The target was holo-ACP synthase from an archaeon.

Target sequence (possibly a single domain): MIKTGIDIVKISRIKEKINDQIFLSRTFNDKELKNSIDSLAGIFALKEAFFKATQIKIKKWNELVVKKQKNGKPYIVFDKNLIDFKIKSIDCSIAHDSEYAIANVVINEI

Starting nanobody, numbered sequentially along the chain: DVQLQESGGGLVQAGGSLRLSCAASGSIDNFNIMGWWRQAPGKEREFVARITSARVKYLADSVKGRFTISIDSAENTLALQMNRLKPEDTAVYYCFAISSAAYWGQGTQVTVSS

Folding the sequences together gives this model.
């Protein structure tokens, strides 16, 4: 069964919250807070897409860690116990254009 | 483009102090976040401290009460005051800055002997 999620984020939304330490620490893992504002917007969109695809009721944003492969492709590191179904495969993508970041998640469940 | 240059590292005995500085080639006020990360031998880089353009400060639990982060706009520098240093503070310390892009310095070695 295929599960999908997509989200679009205006980059200025993240820029407006950059001085809010509570927002930053709840939303991002410390390992992610070395990324530019544009990239943080993409990470935010990817986490929202992940929540939409998995339909997790309790969202622990900073427990998801978005990383990049050597070729720049994003992937999500998370505790498998956060979800109640078995994943055969998961893939995702992030795109940026000027004011926006967009991300999608595709899950193929067993 | 933007360049970051750290200085002030060195060898210090436990209990001692060091002050790190980071000079930026462009105006430091153009960044949304500046801060410090460190990397000990055989470990991943870890967060130390950050300061926002509005001067909101956040420090890692391991350094709270011992380290202070500040910006000197007149000198166009970021500083990290490190007091009561411990051997576990031994690492390469990296300046970082974030705007629409992310920038890193080359690092400065801090060694704390027991």
């Amino acid at each position: 069964m295929i599960k999908t999620g997509i989200d679009i984020v205006k980059i200025s939304r993240i820029k407006e919250k950059i001085n809010d330490q509570i927002f930053l620490s709840r939303t991002f893992n410390d390992k992610e807070l070395k990324n530019s504002i544009d990239s943080l917007a993409g990470i935010f969109a990817l986490k929202e897409a992940f929540f939409k695809a998995t339909q997790i009721k309790i969202k622990k944003w900073n427990e998801l860690v978005v990383k990049k492969q050597k070729n720049g492709k994003p992937y999500i590191v998370f505790d498998k116990n956060l979800i109640d179904f078995k994943i055969k495969s998961i893939d995702c993508s992030i795109a940026h254009d000027s004011e926006y970041a967009i991300a999608n998640v595709v899950i193929n469940e067993i | 483009d933007v360049q970051l240059q750290e200085s002030g590292g060195g060898l210090v005995q436990a209990g001692g102090s060091l002050r790190l500085s980071c000079a930026a080639s462009g105006s430091i006020d153009n960044f949304n976040i500046m801060g410090w990360w460190r990397q000990a031998p055989g470990k991943e880089r870890e967060f130390v401290a950050r300061i926002t353009s509005a001067r909101v400060k956040y420090l890692a639990d391991s350094v709270k009460g011992r380290f202070t982060i500040s910006i000197d706009s007149a000198e166009n520098t970021l500083a990290l005051q490190m007091n009561r240093l411990k051997p576990e503070d031994t690492a390469v310390y990296y300046c970082f800055a974030i705007s629409s892009a992310a920038y890193w310095g080359q690092g400065t070695q801090v060694t704390v002997s027991s």

All structures and all effects on binding described here were computed, not measured.

## Step 1: CDR1, CDR2 and CDR3

After I33S, S53Y, A54W and F96M, the binder showed a predicted loss in affinity relative to the starting design. Binder I33 had packed against target I18, and binder A54 against target N19. The variant could not be placed reliably, but two new aromatic rings may have crowded N19.

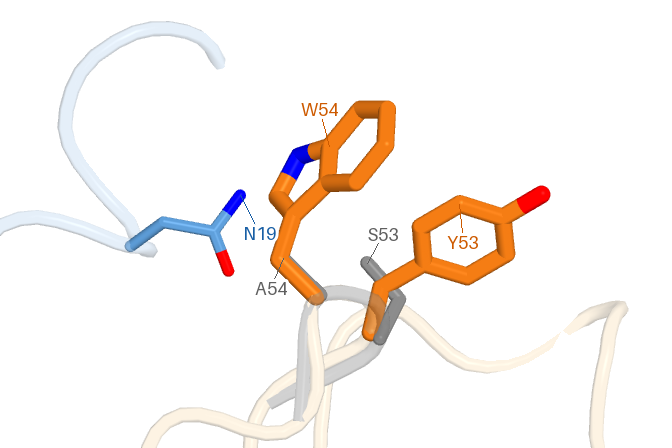
A54W and S53Y near target N19, overlaid on the earlier pose, with old side chains gray, new ones orange and target residues blue. Only one of the repeated predictions is pictured each time, with dashes for its possible hydrogen bonds; some don't hold up in repeat predictions, and the text doesn't count them.

## Step 2: Positions 33 and 98

With I33L and I98S, the target was predicted to be held more tightly, and both were carried forward. Binder L33 kept the contact with target I18, though binder N32 lost its own. Binder I98 had lain against the target's K34–I37 stretch, which serine only brushed, while binder F96 gained packing on K34. A smaller residue at 98 may have let CDR3 settle better.

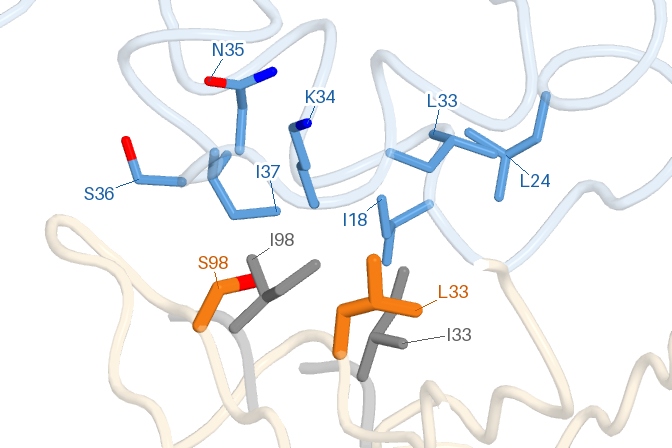
I98S and I33L with target I18 and L33–I37.

## Step 3: Position 58 and CDR3

Introducing Y58Q, S98Y, S99Q and S100Q sharply lowered predicted binding, leaving no dependable pose. Binder Y58 had packed on target Q21, and binder S99 had formed a backbone-to-backbone hydrogen bond with target I37. Enlarging three consecutive serines may have obstructed that close approach.

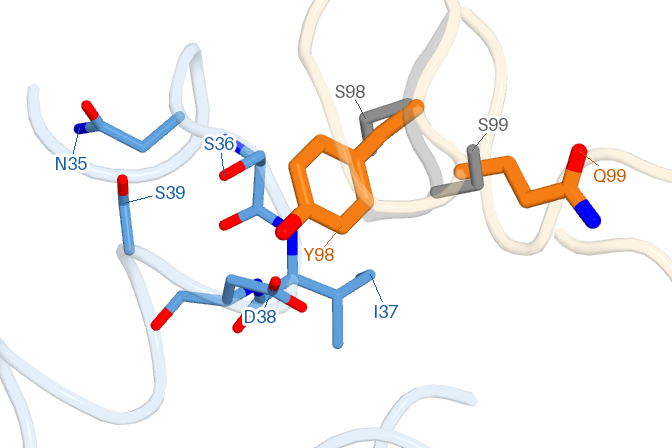
S98Y and S99Q overlaid on the earlier pose beside target N35–S39.

## Step 4: CDR2

After T52V, V56N and K57P, the binder showed a large predicted gain in affinity, and this became the best design so far. Binder V52 gave up threonine's hydrogen bond to target N19 but packed on both N19 and Q21. Whereas binder V56 had only grazed N19, asparagine hydrogen-bonded to its backbone, packed on target Q21 and bonded to Q21 through its own backbone.

Binder S53 also gained a hydrogen bond to N19, and binder R50 gained packing on target L24. Binder P57 scarcely reached Q21 but may have stiffened the loop. The richer polar network plausibly helped, although no replacement was isolated.

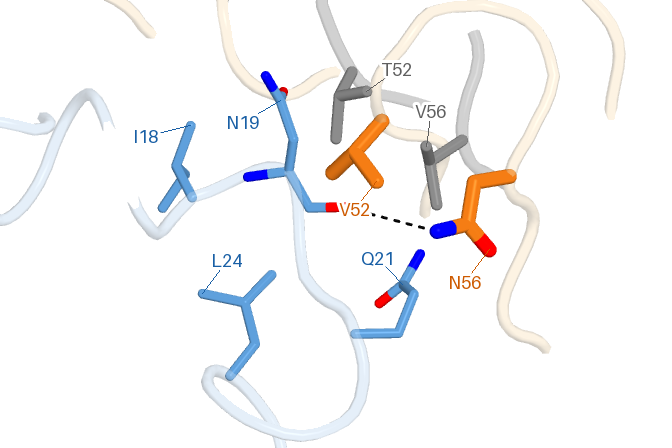
T52V and V56N with target I18, N19, Q21 and L24.

## Step 5: Position 50 and CDR3

With R50Y, S99R, S100A and A101G, the target was predicted to be held far more weakly, with no reliable pose. Binder R50 had hydrogen-bonded to target Q21 and S25, packed on target L24 and L33, and formed a salt bridge with target D30. Tyrosine lacked the charge for that bridge, a likely contributor to the loss.

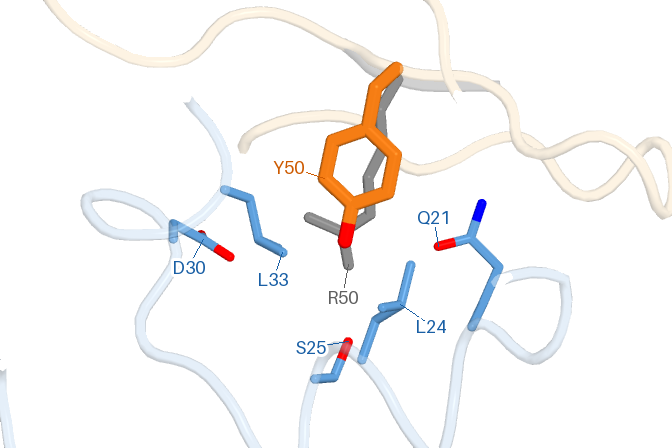
R50Y overlaid on the earlier pose among target Q21, L24, S25, D30 and L33.

## Step 6: Positions 32 and 57

Introducing N32L and P57K greatly lowered predicted binding. Binder N32 had packed on target I18 and I37, whereas leucine met only target K15. Binder K57 made no lasting contact, and binder R50 and F47 lost packing around target L24, L33 and D30. Either the branched leucine or the loss of proline's rigidity could have shifted the binder.

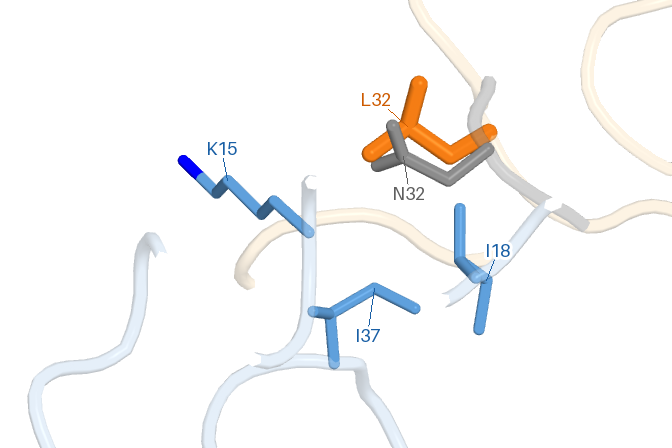
N32L with target K15, I18 and I37.

## Step 7: Positions 50, 58, 99 and 100

After R50N, Y58G, S99G and S100M, the binder showed a large predicted loss in affinity, and its placement was uncertain. Asparagine at binder position 50 was neutral and short, and glycine at 58 had no side chain, so target D30 and Q21 probably lost their partners.

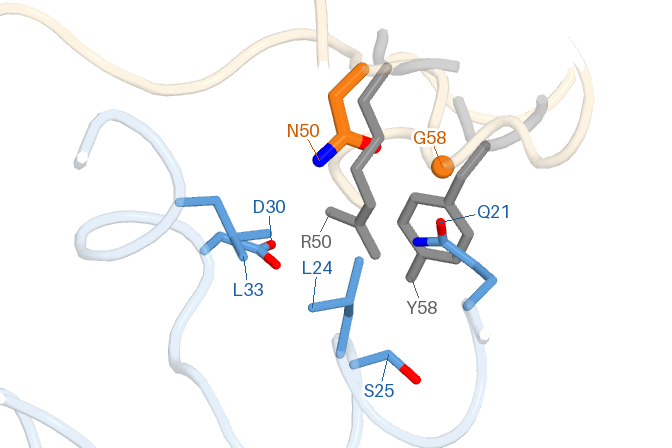
R50N and Y58G with target Q21, S25 and D30.

## Step 8: Positions 99 and 102

With S99F and A102T, the predicted hold on the target was much weaker, and no trustworthy pose emerged. Binder S99 had paired with the backbone of target I37, and binder A102 had rested on target S36. Added bulk may have pushed the two chains apart.

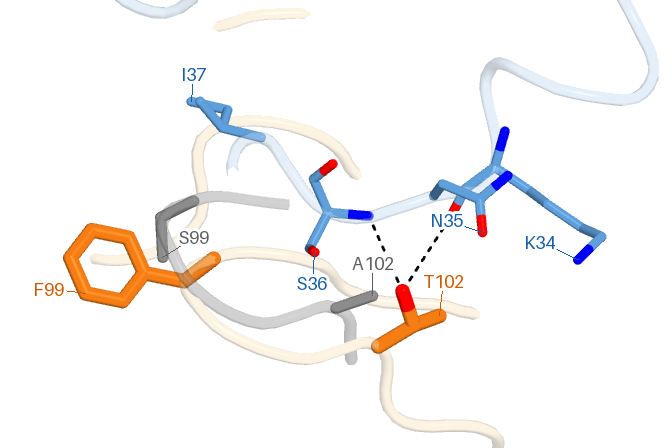
A102T and S99F beside target K34–I37.

## Step 9: Position 56 and CDR3

Introducing N56L, S98M, S99Q and S100T lowered predicted binding steeply. Binder L56 kept the backbone bond to target Q21 but lost asparagine's bond to target N19. Binder M98 reached target I18, I37 and L40, yet forfeited a hydrogen bond that S98 had been making to the backbone of target N35. Binder Q99 lost the pairing with I37. New hydrophobic packing apparently did not repay the lost hydrogen bonds.

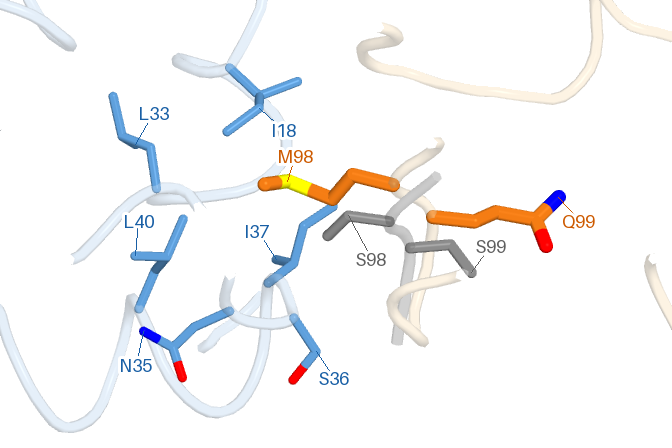
S98M and S99Q with target I18, N35, I37 and L40.

## Step 10: Positions 51 and 99

After I51T and S99P, predicted affinity fell far below that of the best design so far, without a reliable pose. Binder I51 had hardly touched target Q21. Proline has no backbone NH and restricts the chain's shape, so it may have broken binder position 99's pairing with target I37.

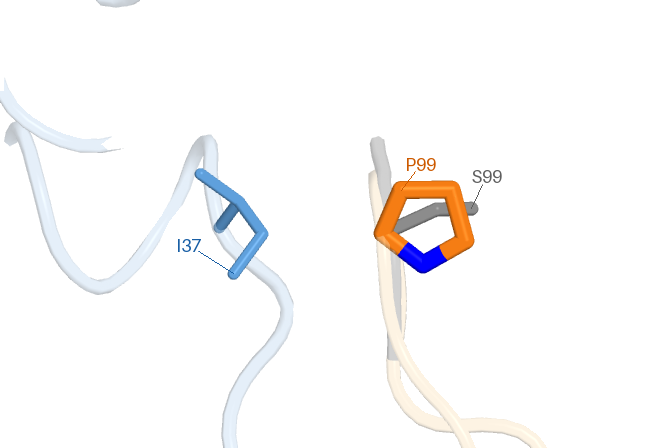
S99P overlaid on the earlier pose beside target I37.

## Step 11: Positions 33, 50 and 53

With L33D, R50Y and S53K, the target was predicted to be held far more weakly, and the pose was unresolved. The replacements put a charge near the target's hydrophobic L33, removed the binder's positive partner for target D30, and took away the serine bonded to target N19. Any of these could have contributed.

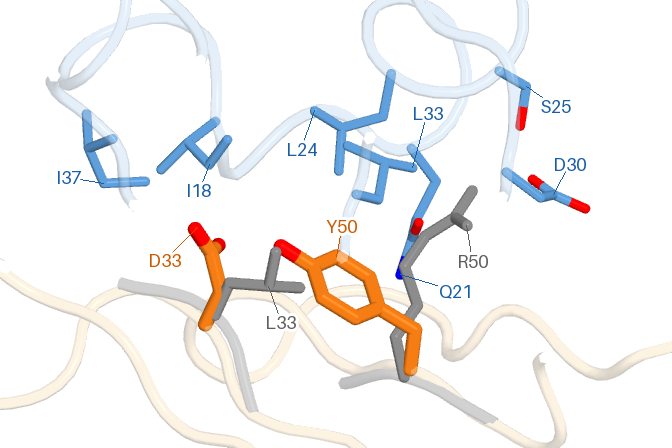
R50Y and L33D overlaid on the earlier pose near target I18, D30 and L33.

## Step 12: Positions 32, 50, 58 and 96

Introducing N32R, R50S, Y58L and F96Y greatly reduced predicted binding and left no credible pose. Binder position 32, which had packed on target I18 and I37, acquired a positive charge near target K15. Serine at binder position 50 could not form the salt bridge, and the aromatic contacts with target Q21 and K34 may also have suffered.

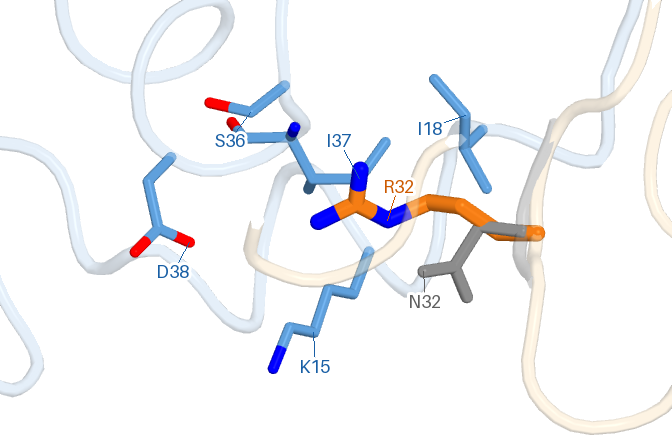
N32R overlaid on the earlier pose near target K15, I18 and I37.

## Step 13: Positions 52, 96 and 99

After V52L, F96W and S99M, the binder showed a large predicted loss in affinity and could not be positioned with confidence. The original residues had lain against target N19 and Q21, K34, and I37, respectively. Every replacement was larger, suggesting crowding at one or more sites.

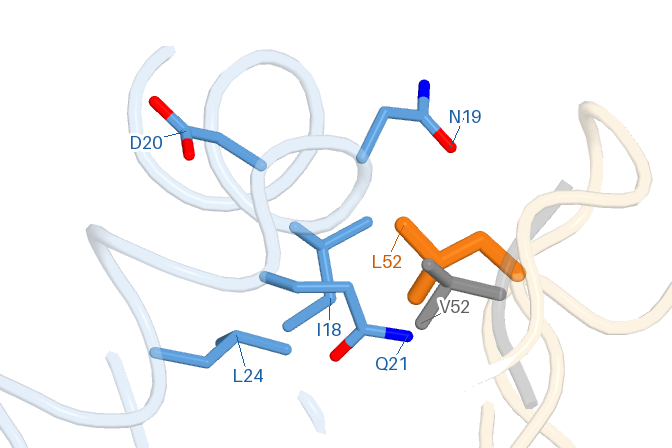
V52L with target N19, Q21 and L24.

## Step 14: Positions 52 and 98

With V52T and S98I, both returns to the starting residues, the target was predicted to be held more weakly. Binder T52 packed on target N19 and Q21 as valine had. Binder I98 touched target N35 but could not keep serine's hydrogen bond to its backbone, and binder A102 lost packing on target S36. The contacts thus pointed toward position 98 without proving it responsible.

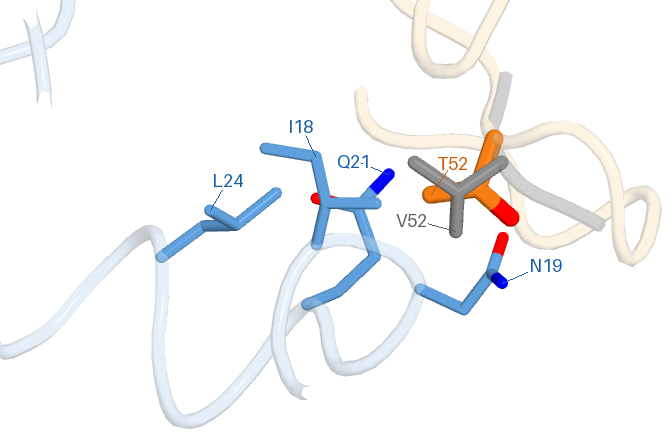
V52T with target N19 and Q21.

## Step 15: CDR1 and position 101

Introducing N30R, N32M, M34L and A101S raised predicted binding, and all four were carried forward. Binder M32 retained asparagine's packing on target I18 and I37 and added target K15. Its flexible, unbranched chain may have spanned a patch that leucine had not. Binder R30 and L34 made no persistent contact, and binder S101 only skimmed target S36, so methionine was the likeliest contributor.

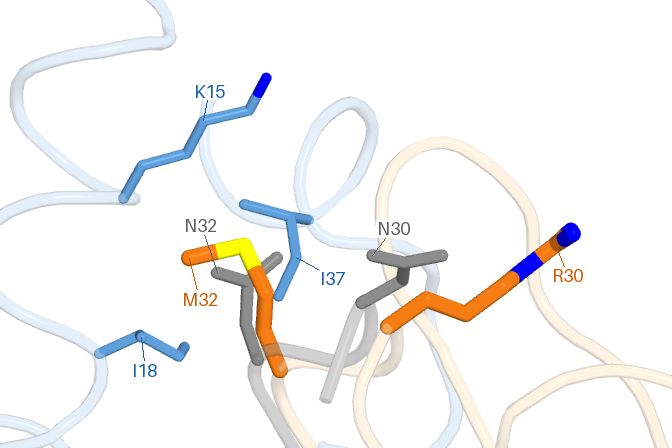
N32M and N30R with target K15, I18 and I37.

## Step 16: Positions 98 and 100

After S98T and S100R, the binder showed a predicted loss in affinity relative to the best design so far. Binder T98 hydrogen-bonded to the backbone of target N35, which serine had only brushed in that design. However, binder position 100 lost its backbone bond to target S36 and brought a positive charge close to target K15, probably outweighing that gain.

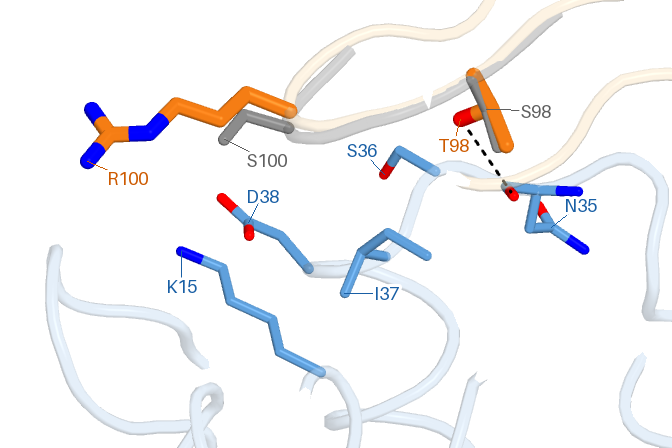
S100R and S98T with target K15, N35 and S36.

## Step 17: Positions 50 and 101

With R50K and S101T, the predicted hold on the target weakened greatly, and no dependable pose remained. Binder S101 had been marginal to the interface. Lysine kept the charge at binder position 50, but perhaps could not engage target Q21 and D30 together as arginine's broad guanidinium group had.

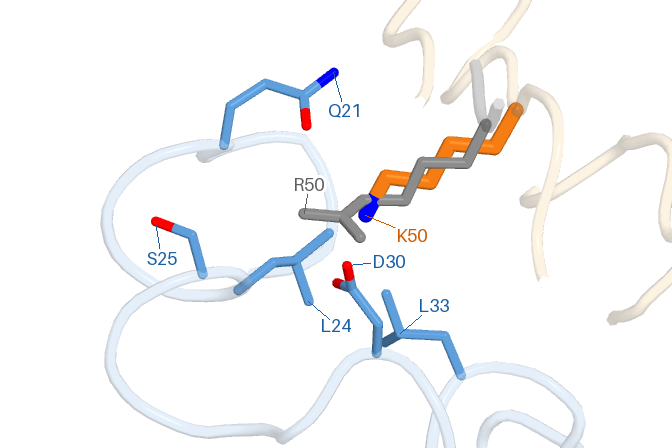
R50K with target Q21, D30 and L33.

## Step 18: Position 56 and CDR3

Introducing N56K, F96E, S100N and S101F sharply lowered predicted binding, leaving the pose uncertain. Binder F96 had packed on target K34 and N35. Glutamate offered an opposite charge to K34 but removed the flat ring, which may have mattered more. The binder's backbone bonds from 56 to target Q21 and from 100 to target S36 were also at risk.

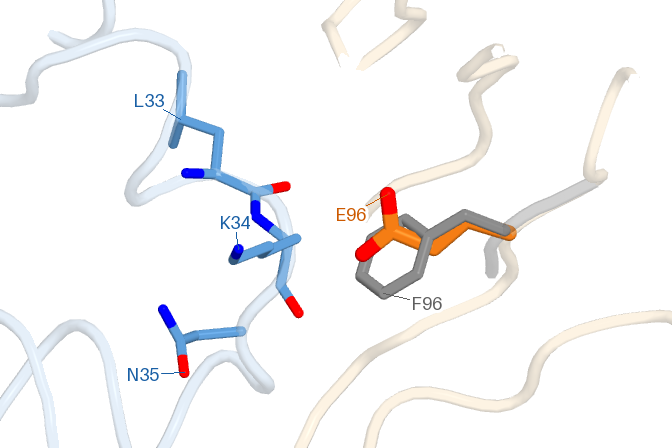
F96E overlaid on the earlier pose beside target L33, K34 and N35.

## Step 19: Positions 50, 52 and 96

After R50S, V52T and F96L, the binder showed a large predicted loss in affinity. Binder S50 lost the salt bridge with target D30 and the hydrogen bond to target Q21. Binder L96 kept target K34 but lost N35. A new hydrogen bond from binder T52 to target N19 apparently could not compensate.

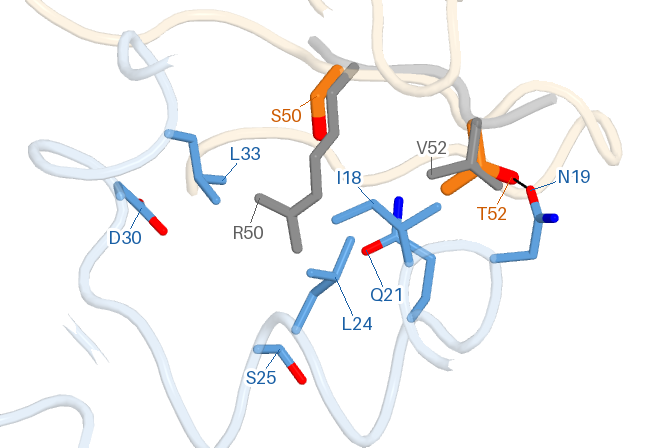
V52T and R50S with target N19, Q21 and D30.

## What the predictions favored

The best design overall came from step 15, retained the replacements from steps 2 and 4, and was predicted to bind far better than the start.

Final sequence: DVQLQESGGGLVQAGGSLRLSCAASGSIDRFMLLGWWRQAPGKEREFVARIVSARNPYLADSVKGRFTISIDSAENTLALQMNRLKPEDTAVYYCFASSSSAYWGQGTQVTVSS

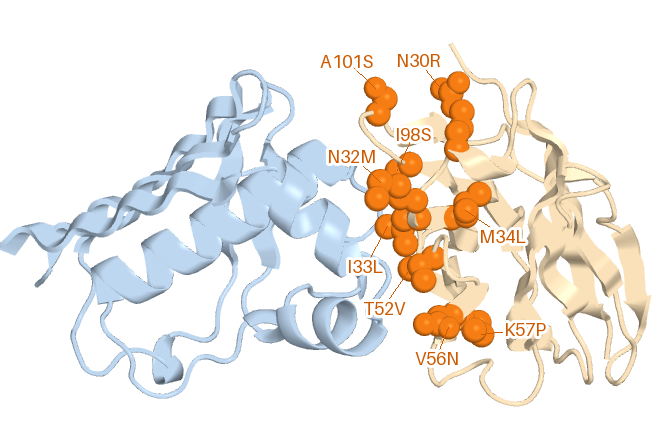
The final complex, with the target pale blue, the binder pale orange and side chains changed from the start as orange spheres.

The predictions favored arginine at binder position 50, linking target Q21, D30 and L33. Around target N19 and Q21, they favored compact V52, S53 and A54, polar N56 followed by P57, and aromatic Y58. Flexible M32 suited target K15, I18 and I37, while the binder's leucine at 33 met target L33. Binder W37, F96 and W104 supplied aromatic surfaces for target K34, and small residues at binder positions 98–100 and 102 appeared to permit close backbone contact with target S36 and I37.

The predictions argued against replacing binder R50 or S99, adding bulk to CDR2 or the CDR3 serines, trading hydrogen bonds for hydrophobic packing, and placing positive charge near target K15. Because replacements always came in groups, these preferences remained inferences.